# A minibinder for a Hydra BTB/POZ protein, swap by swap

The starting design was a 71-residue minibinder that laid two helices against a largely helical surface of its target, the BTB/POZ domain-containing protein At4g08455-like from Hydra vulgaris. Every structure and binding effect described here was computed, not measured.

Target sequence: MYDKPIDFSQQWLDSDTEIFVEDEALHVHKAVLILQSPVFKKMLCSEFKEKVDQRIALPGKTKASVVEMLKQIYPNPPKFNENSDIEPLLKLAREYQIDILTKKIEKELLRRPTNIDTLVLAQEFSLDKLAEKCISTISRNSFNTAKHHPKYKLLSSDNIVKISEAHINFLYTKFQINWS

Starting design: MKKLSKEEKIAKFVSIFYETLLDIADDNGEDLEELEKKFGKRFIKALSGLAGVSLEKVNEIYEEEKKRVEK

Backbone model:
């Protein structure tokens, strides 16, 4: 029996704050927002707080993506699966400085196969542990074919050189090559 | 078949590294000289430590392989 998803469209559990996105109100709790996000803390602790209901507008965001972000920072967040749209969540986590969400996403991506596509994502969002794992995997398993990948050109020169350096280290250290 | 000398192994690794820089320069339009300034010293230092050979010797091999690869 599934629990119902949180319905942010109506007041619930004494919610005290409204997020306006796409001209709709999402009902949330200030404590949850400010605990997870220095950016939301700054937005909600403004100088005119005493005369204004706790309301913030997120222009340019979609309701769907903001709802998914909110689900992840509330207790009992849904688990990520293959269908989870990770990149919009990463963008929101970066913008609102929700470090725990960024770390959760990186942890999930570390569980998955690592390749050039993953490295491009890790590069864009500064996911250092994921990038290190991707570089190690590529350098060991696909060094000779990596440059033919359609997204190889999106990699920074630093990451491309790191792949080459890791490959050289792998060849020299692990195999102790003797040609006879 | 002969066992490769330490210097021949170093030359092979330098070839891999330098060809990587050439590919970056070709693909991204980046200046090869700037790439060498950015990455070359750390590579030479790391390879010297890995192989147990002086920085001077690794640098000598690097310059020789650079000429060979650009051919």
């Amino acid at each position: 029996m599934y629990d119902k998803p949180i319905d942010f469209s109506q007041q619930w559990l004494d919610s005290d704050t409204e997020i306006f996105v796409e001209d709709e109100a999402l009902h949330v709790h200030k404590a949850v927002l400010i605990l997870q996000s220095p950016v939301f803390k700054k937005m909600l602790c403004s100088e005119f707080k005493e005369k204004v209901d706790q309301r913030i507008a997120l222009p340019g965001k979609t309701k769907a993506s903001v709802v998914e972000m909110l689900k992840q920072i509330y207790p009992n967040p849904p688990k990520f699966n293959e269908n989870s749209d990770i990149e919009p969540l990463l963008k929101l986590a970066r913008e609102y400085q929700i470090d725990i969400l960024t770390k959760k996403i990186e942890k999930e991506l570390l569980r998955r196969p690592t390749n050039i596509d993953t490295l491009v994502l890790a590069q864009e969002f500064s996911l250092d542990k994921l990038a290190e794992k991707c570089i190690s995997t590529i350098s060991r398993n696909s060094f000779n074919t990596a440059k033919h990948h359609p997204k190889y050109k999106l990699l920074s020169s630093d990451n491309i050189v790191k792949i080459s350096e890791a490959h050289i280290n792998f060849l020299y250290t692990k195999f102790q090559i003797n040609w006879s | 078949m002969k066992k490769l000398s330490k210097e021949e192994k170093i030359a092979k690794f330098v070839s891999i590294f330098y060809e990587t820089l050439l590919d970056i320069a070709d693909d991204n339009g980046e200046d090869l000289e700037e790439l060498e300034k950015k990455f070359g010293k750390r590579f030479i230092k790391a390879l010297s430590g890995l192989a147990g050979v002086s920085l001077e010797k690794v640098n000598e091999i690097y310059e020789e392989e650079k000429k060979r690869v650009e051919k």

Along the binder's first helix, F13, I16, T20 and I24 covered a strip of target running from Y172 past I168 to S157, while D23 formed a salt bridge with target K147. The second helix supplied the nonpolar F39, F43 and L50, along with R42, which paired with target D158 and E165. Throughout, residues numbered up to 71 belong to the binder, and higher numbers belong to the target.

## The N-terminus and the first helix

The first variant made the swap L4I at a loop position with no lasting target contact. Given this swap, the binder was predicted to bind about as before. Isoleucine found no steady partner either, so reshaping this side chain probably mattered little. The starting sequence remained the working design, the basis for the next variant.

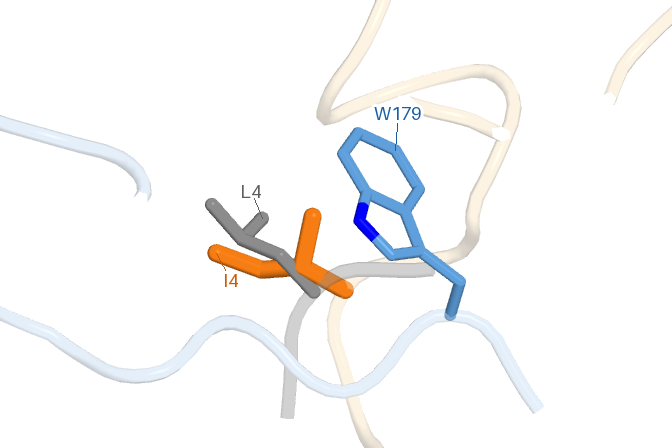
L4I near target W179, with the old side chain in gray, the new one in orange and the target in blue. These views use one predicted model apiece and draw its polar contacts as dashes; some don't hold up in repeat predictions, and the text doesn't count them.

K9M replaced a lysine that only grazed target I177 and N178. The predicted affinity exceeded that of the working design, and the swap was kept. M9 settled against Y172 and W179, suggesting that a flexible, uncharged side chain suited these aromatic rings better than lysine had.

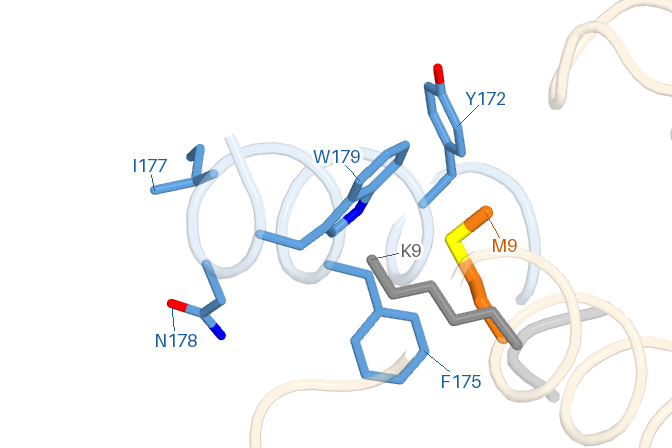
K9M with target Y172, F175, I177, N178 and W179.

The next variant combined K3I, L4I and F13Q. K3 had brushed N178 and L4 had no steady partner, whereas F13 lay against I168, L171 and Y172. For predicted binding, the combination was strongly detrimental, and it was dropped. The isoleucines made only glancing contacts, and Q13 retained just I168. Putting a polar amide on that nonpolar patch was the likeliest cause, though it was not tested alone.

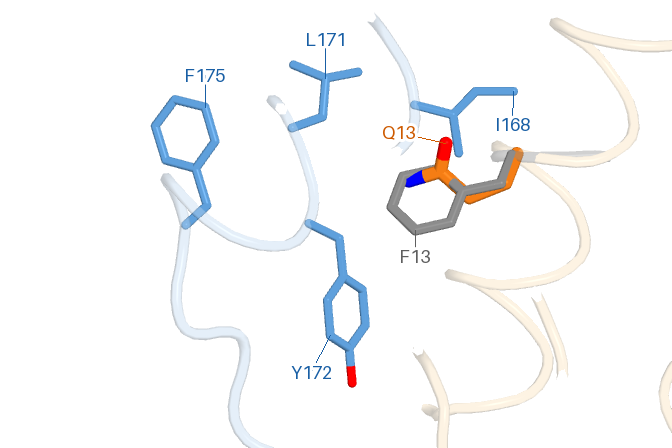
F13Q with target I168, L171, Y172 and F175.

## The second helix and its neighbors

F17L and L50W came together. F17 had lightly touched V161, S164 and I168, while L50 rested on Y172 and shared a backbone hydrogen bond with it. With both swaps made, the binder was expected to grip far more loosely, so neither was kept. L17 still skimmed V161 and I168, and W50 met Y172 without the hydrogen bond. Gains at T20 and D27 did not compensate. Either lost bulk at position 17 or added bulk at 50 could have disturbed the fit.

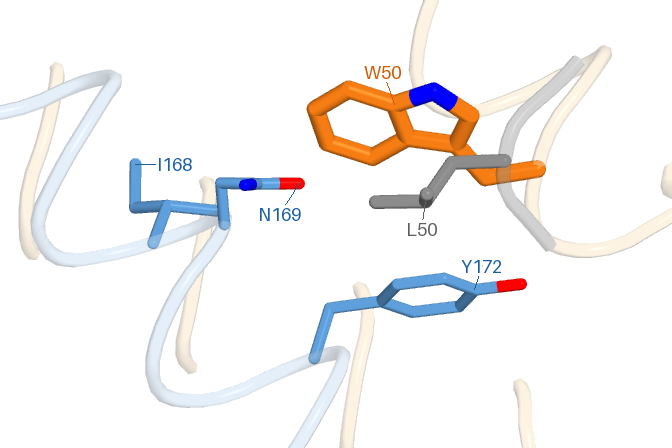
L50W with target I168, N169 and Y172.

F43Y and L50A altered the second helix's contacts with I168 and Y172, respectively. This variant's affinity was estimated to be much lower than the working design's. It could not be placed reliably on the target and was discarded. Burying a hydroxyl beside I168 may have been costly, as may trimming the leucine that covered Y172.

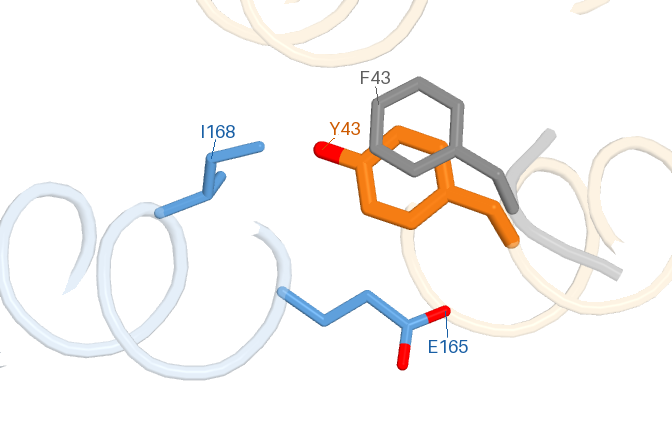
F43Y with target E165 and I168.

E30T and R42N changed a loop glutamate that skimmed S157 and the arginine paired with E165. In the prediction, this looked like a far worse binder, and it was set aside. Its position on the target was uncertain, so new contacts could not be read. Asparagine is short and neutral, which made the loss of the salt bridge a plausible contributor.

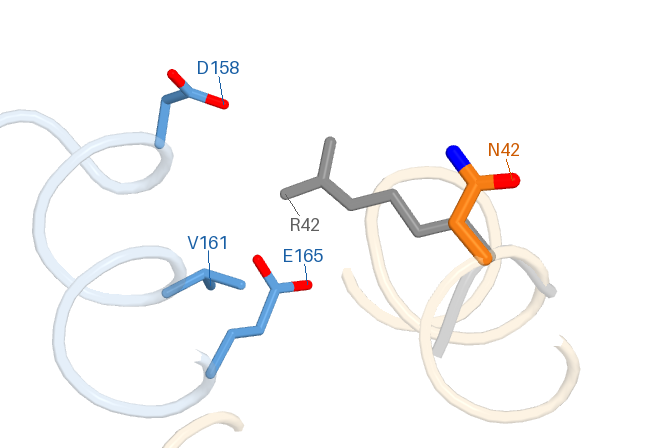
R42N, laid onto the earlier design's pose, with target D158, V161 and E165.

Another variant joined M1N, K3Y and R42L. M1 had no regular partner, K3 brushed N178, and R42 bridged to E165. Given these swaps, the binder was predicted to bind worse, and the working design stood. None of the new residues held a contact, and M9 lost W179, although K38 gained a salt bridge to D158. Both variants lacking R42 had now fallen behind, hinting that E165 favored a positive partner.

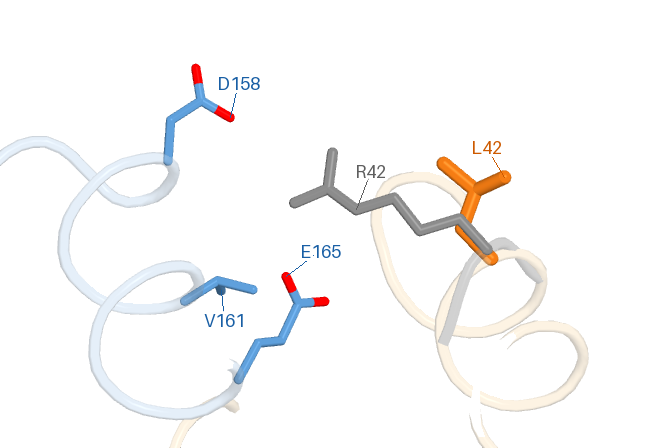
R42L with target D158, V161 and E165.

## Along the target's S157 to Y172 helix

K3H was paired with T20Y. K3 had only its light touch on N178, but T20 sat against S164 and hydrogen-bonded to it. The pair was severely detrimental to computed binding and was rejected. No dependable arrangement of the complex emerged. Tyrosine was probably too large for a site where threonine's short side chain already reached the target.

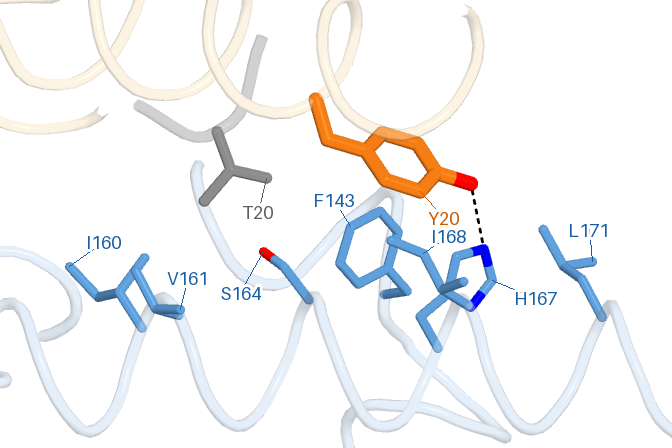
T20Y with target F143, I160, V161, S164 and I168.

I24R and L50K put positive charges in place of the isoleucine against S157 and I160 and the leucine against Y172. Once they were made, the binder was expected to grip about as tightly as the working design, which stayed unchanged. R24 kept I160 and hydrogen-bonded to S157 and the L155 backbone, and E30 also bonded to S157. K50 still leaned on Y172 but lost the backbone hydrogen bond. The long carbon stems of both side chains may have preserved the packing, or gains and losses may have cancelled.

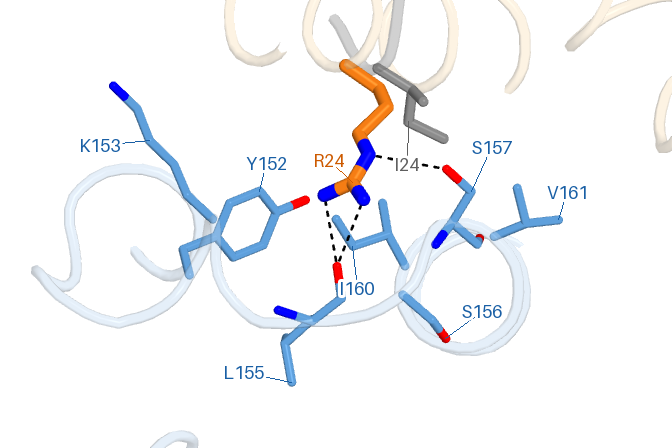
I24R with target Y152, L155, S157 and I160.

I16K, E30L and F39Y followed. I16 had nestled against F143 and I168, E30 grazed S157, and F39 covered S157, D158 and V161. Affinity was estimated to be far below the working design's, and the swaps were abandoned. The model gave no trustworthy placement. A charge between two nonpolar target residues was an obvious suspect, but the other swaps could have contributed.

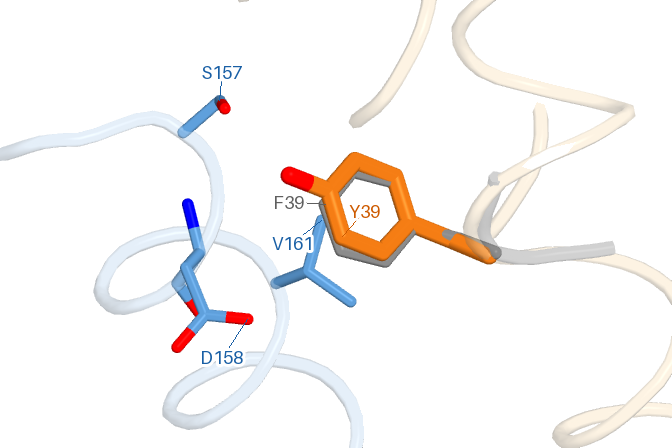
F39Y, laid onto the earlier design's pose, with target S157, D158 and V161.

## The two ends of the interface

M9Y and F39T changed the methionine on Y172 and W179 and the phenylalanine across S157, D158 and V161. As modelled, the variant looked like a much worse binder and was not kept. Y9 lay against I177 and W179, leaving Y172, while T39 reached only V161. Binder K6, I10 and F13 picked up contacts with W179 or I177, but these apparently could not replace the coverage lost.

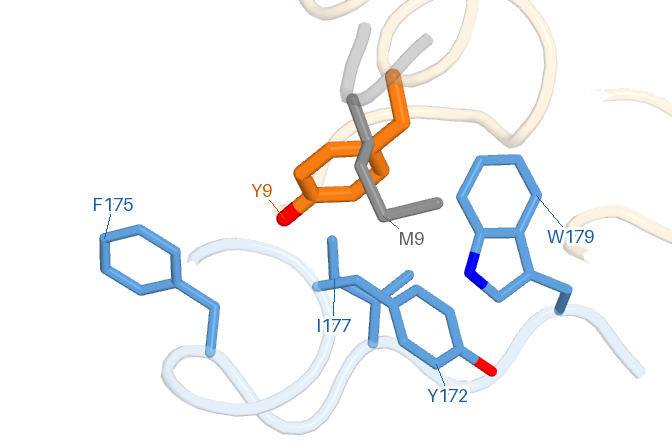
M9Y with target Y172, F175, I177 and W179.

N28Q and A51V enlarged two residues that had no consistent contact with the target. With this pair, the binder was predicted to bind better, and it became the working design. Q28 hydrogen-bonded to the L155 backbone, V51 met Y172, and K3 took over from K6 against W179. A little extra reach seemed to close small gaps, although the two contributions could not be separated.

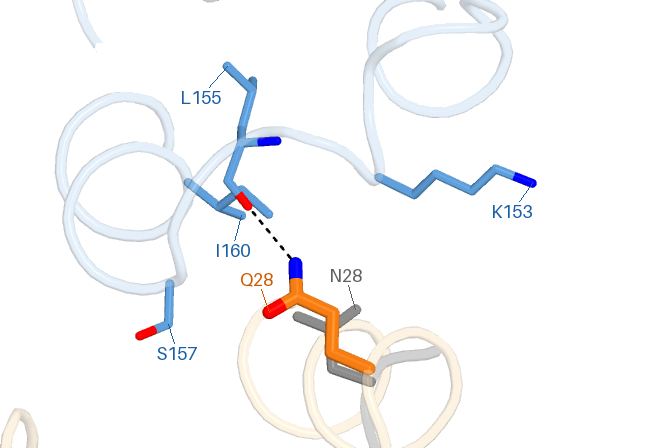
N28Q with target K153, L155, S157 and I160.

Next came F13Y, Q28N and F39M. F13 now touched I168, L171, Y172 and F175, Q28 held the L155 backbone, and F39 still covered S157, D158 and V161. The predicted affinity trailed the working design's by a wide margin, and the variant was dropped. Its binding geometry was too uncertain to interpret. A buried hydroxyl at 13, shorter reach at 28 and a missing ring at 39 were all possible causes.

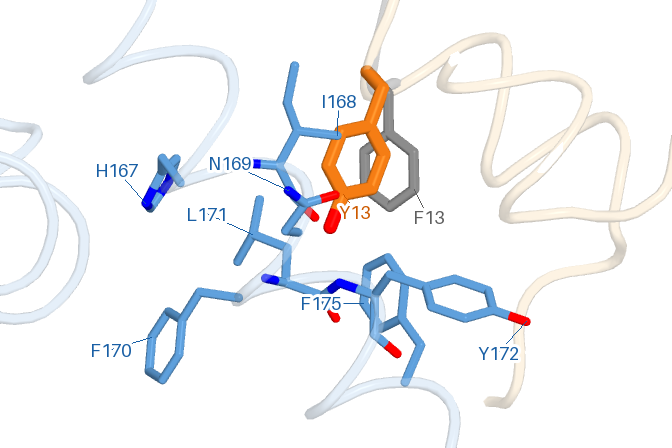
F13Y, laid onto the earlier design's pose, with target I168, L171, Y172 and F175.

## The rim and the outer surface

K12L, E19K and D27I replaced three charged residues on the first helix. K12 lay against F175, while E19 and D27 had no stable contact in the working design. For predicted binding, the set was beneficial, and all three were carried forward. L12 kept F175, K19 stayed free, and I27 tucked against Y152 and K153. Q28 moved its hydrogen bond to the Y152 backbone and touched K153, and M1 reached N178. Nonpolar side chains likely suited the rim's aromatic rings and lysine stem, though no swap was isolated.

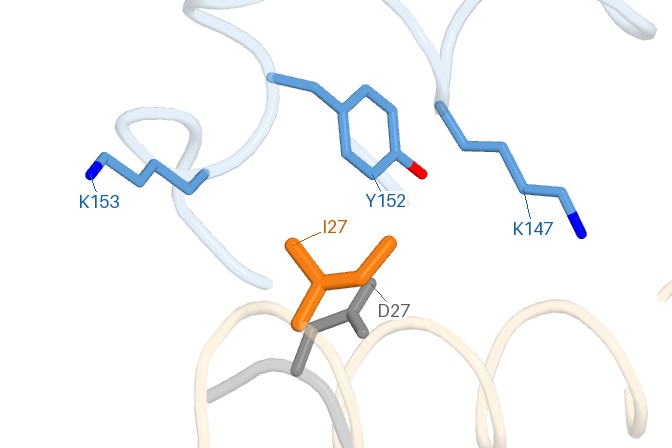
D27I with target K147, Y152 and K153.

E70L changed a C-terminal loop residue that did not engage the target. After the swap, the binder was expected to grip about as tightly as before, so E70 stayed. L70 also made no contact, probably being too distant to matter, and M1 lost N178 at no evident cost.

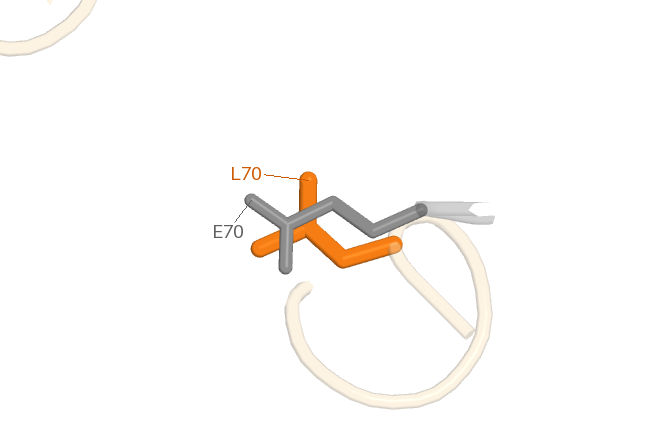
E70L, with no target residue close enough to draw.

L22M, K41E and K71Q altered three positions without steady target partners. The variant's affinity was estimated to be close to the working design's, and it was not adopted. The new side chains stayed out of the interface. Q28 gained hydrogen bonds to the K153 and L155 backbones, a reminder that extra modelled contacts need not improve a prediction.

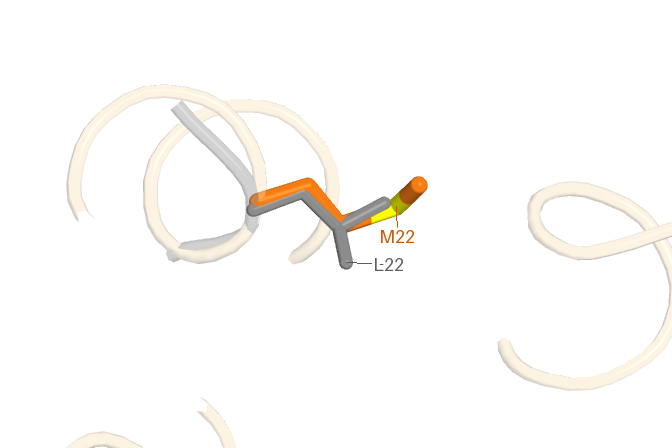
L22M, with no target residue near enough to show.

## What this target wants from a binder

The best design carried K9M, K12L, E19K, D27I, N28Q and A51V. It was predicted to bind far better than the starting design, and its interface was modelled with confidence.

Final design: MKKLSKEEMIALFVSIFYKTLLDIADIQGEDLEELEKKFGKRFIKALSGLVGVSLEKVNEIYEEEKKRVEK

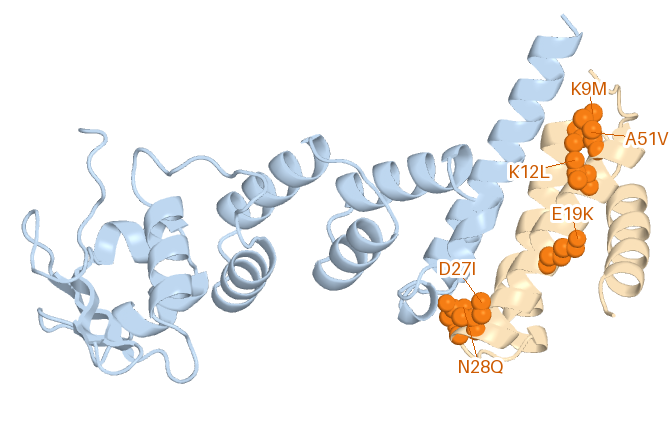
The whole final complex, with the target in pale blue, the binder in pale orange and side chains that differ from the start as orange spheres.

The predictions favored a nonpolar core, with binder F13, I16 and F43 around target I168, and F39 over V161. Polar partners accompanied it: a small hydrogen-bonding T20 facing S164, a positive R42 facing E165, and D23, which was never varied, facing K147.

Gains came at the edges. Methionine at position 9, against the target's aromatic cluster around Y172, was the only improvement isolated. L12 and V51 at that end, and I27 and Q28 near Y152 and K153 at the other, were favored as parts of combinations. Long, positively charged residues at 24 and 50 were tolerated together, while variants confined to noncontacting positions changed little.

The predictions disfavored variants that added polarity at 13, 16 or 43, replaced F39, removed the charge at 42, or put a bulky aromatic ring at 20 or 50. Each of those warnings came from combined swaps, so the blame on any one residue remained an inference.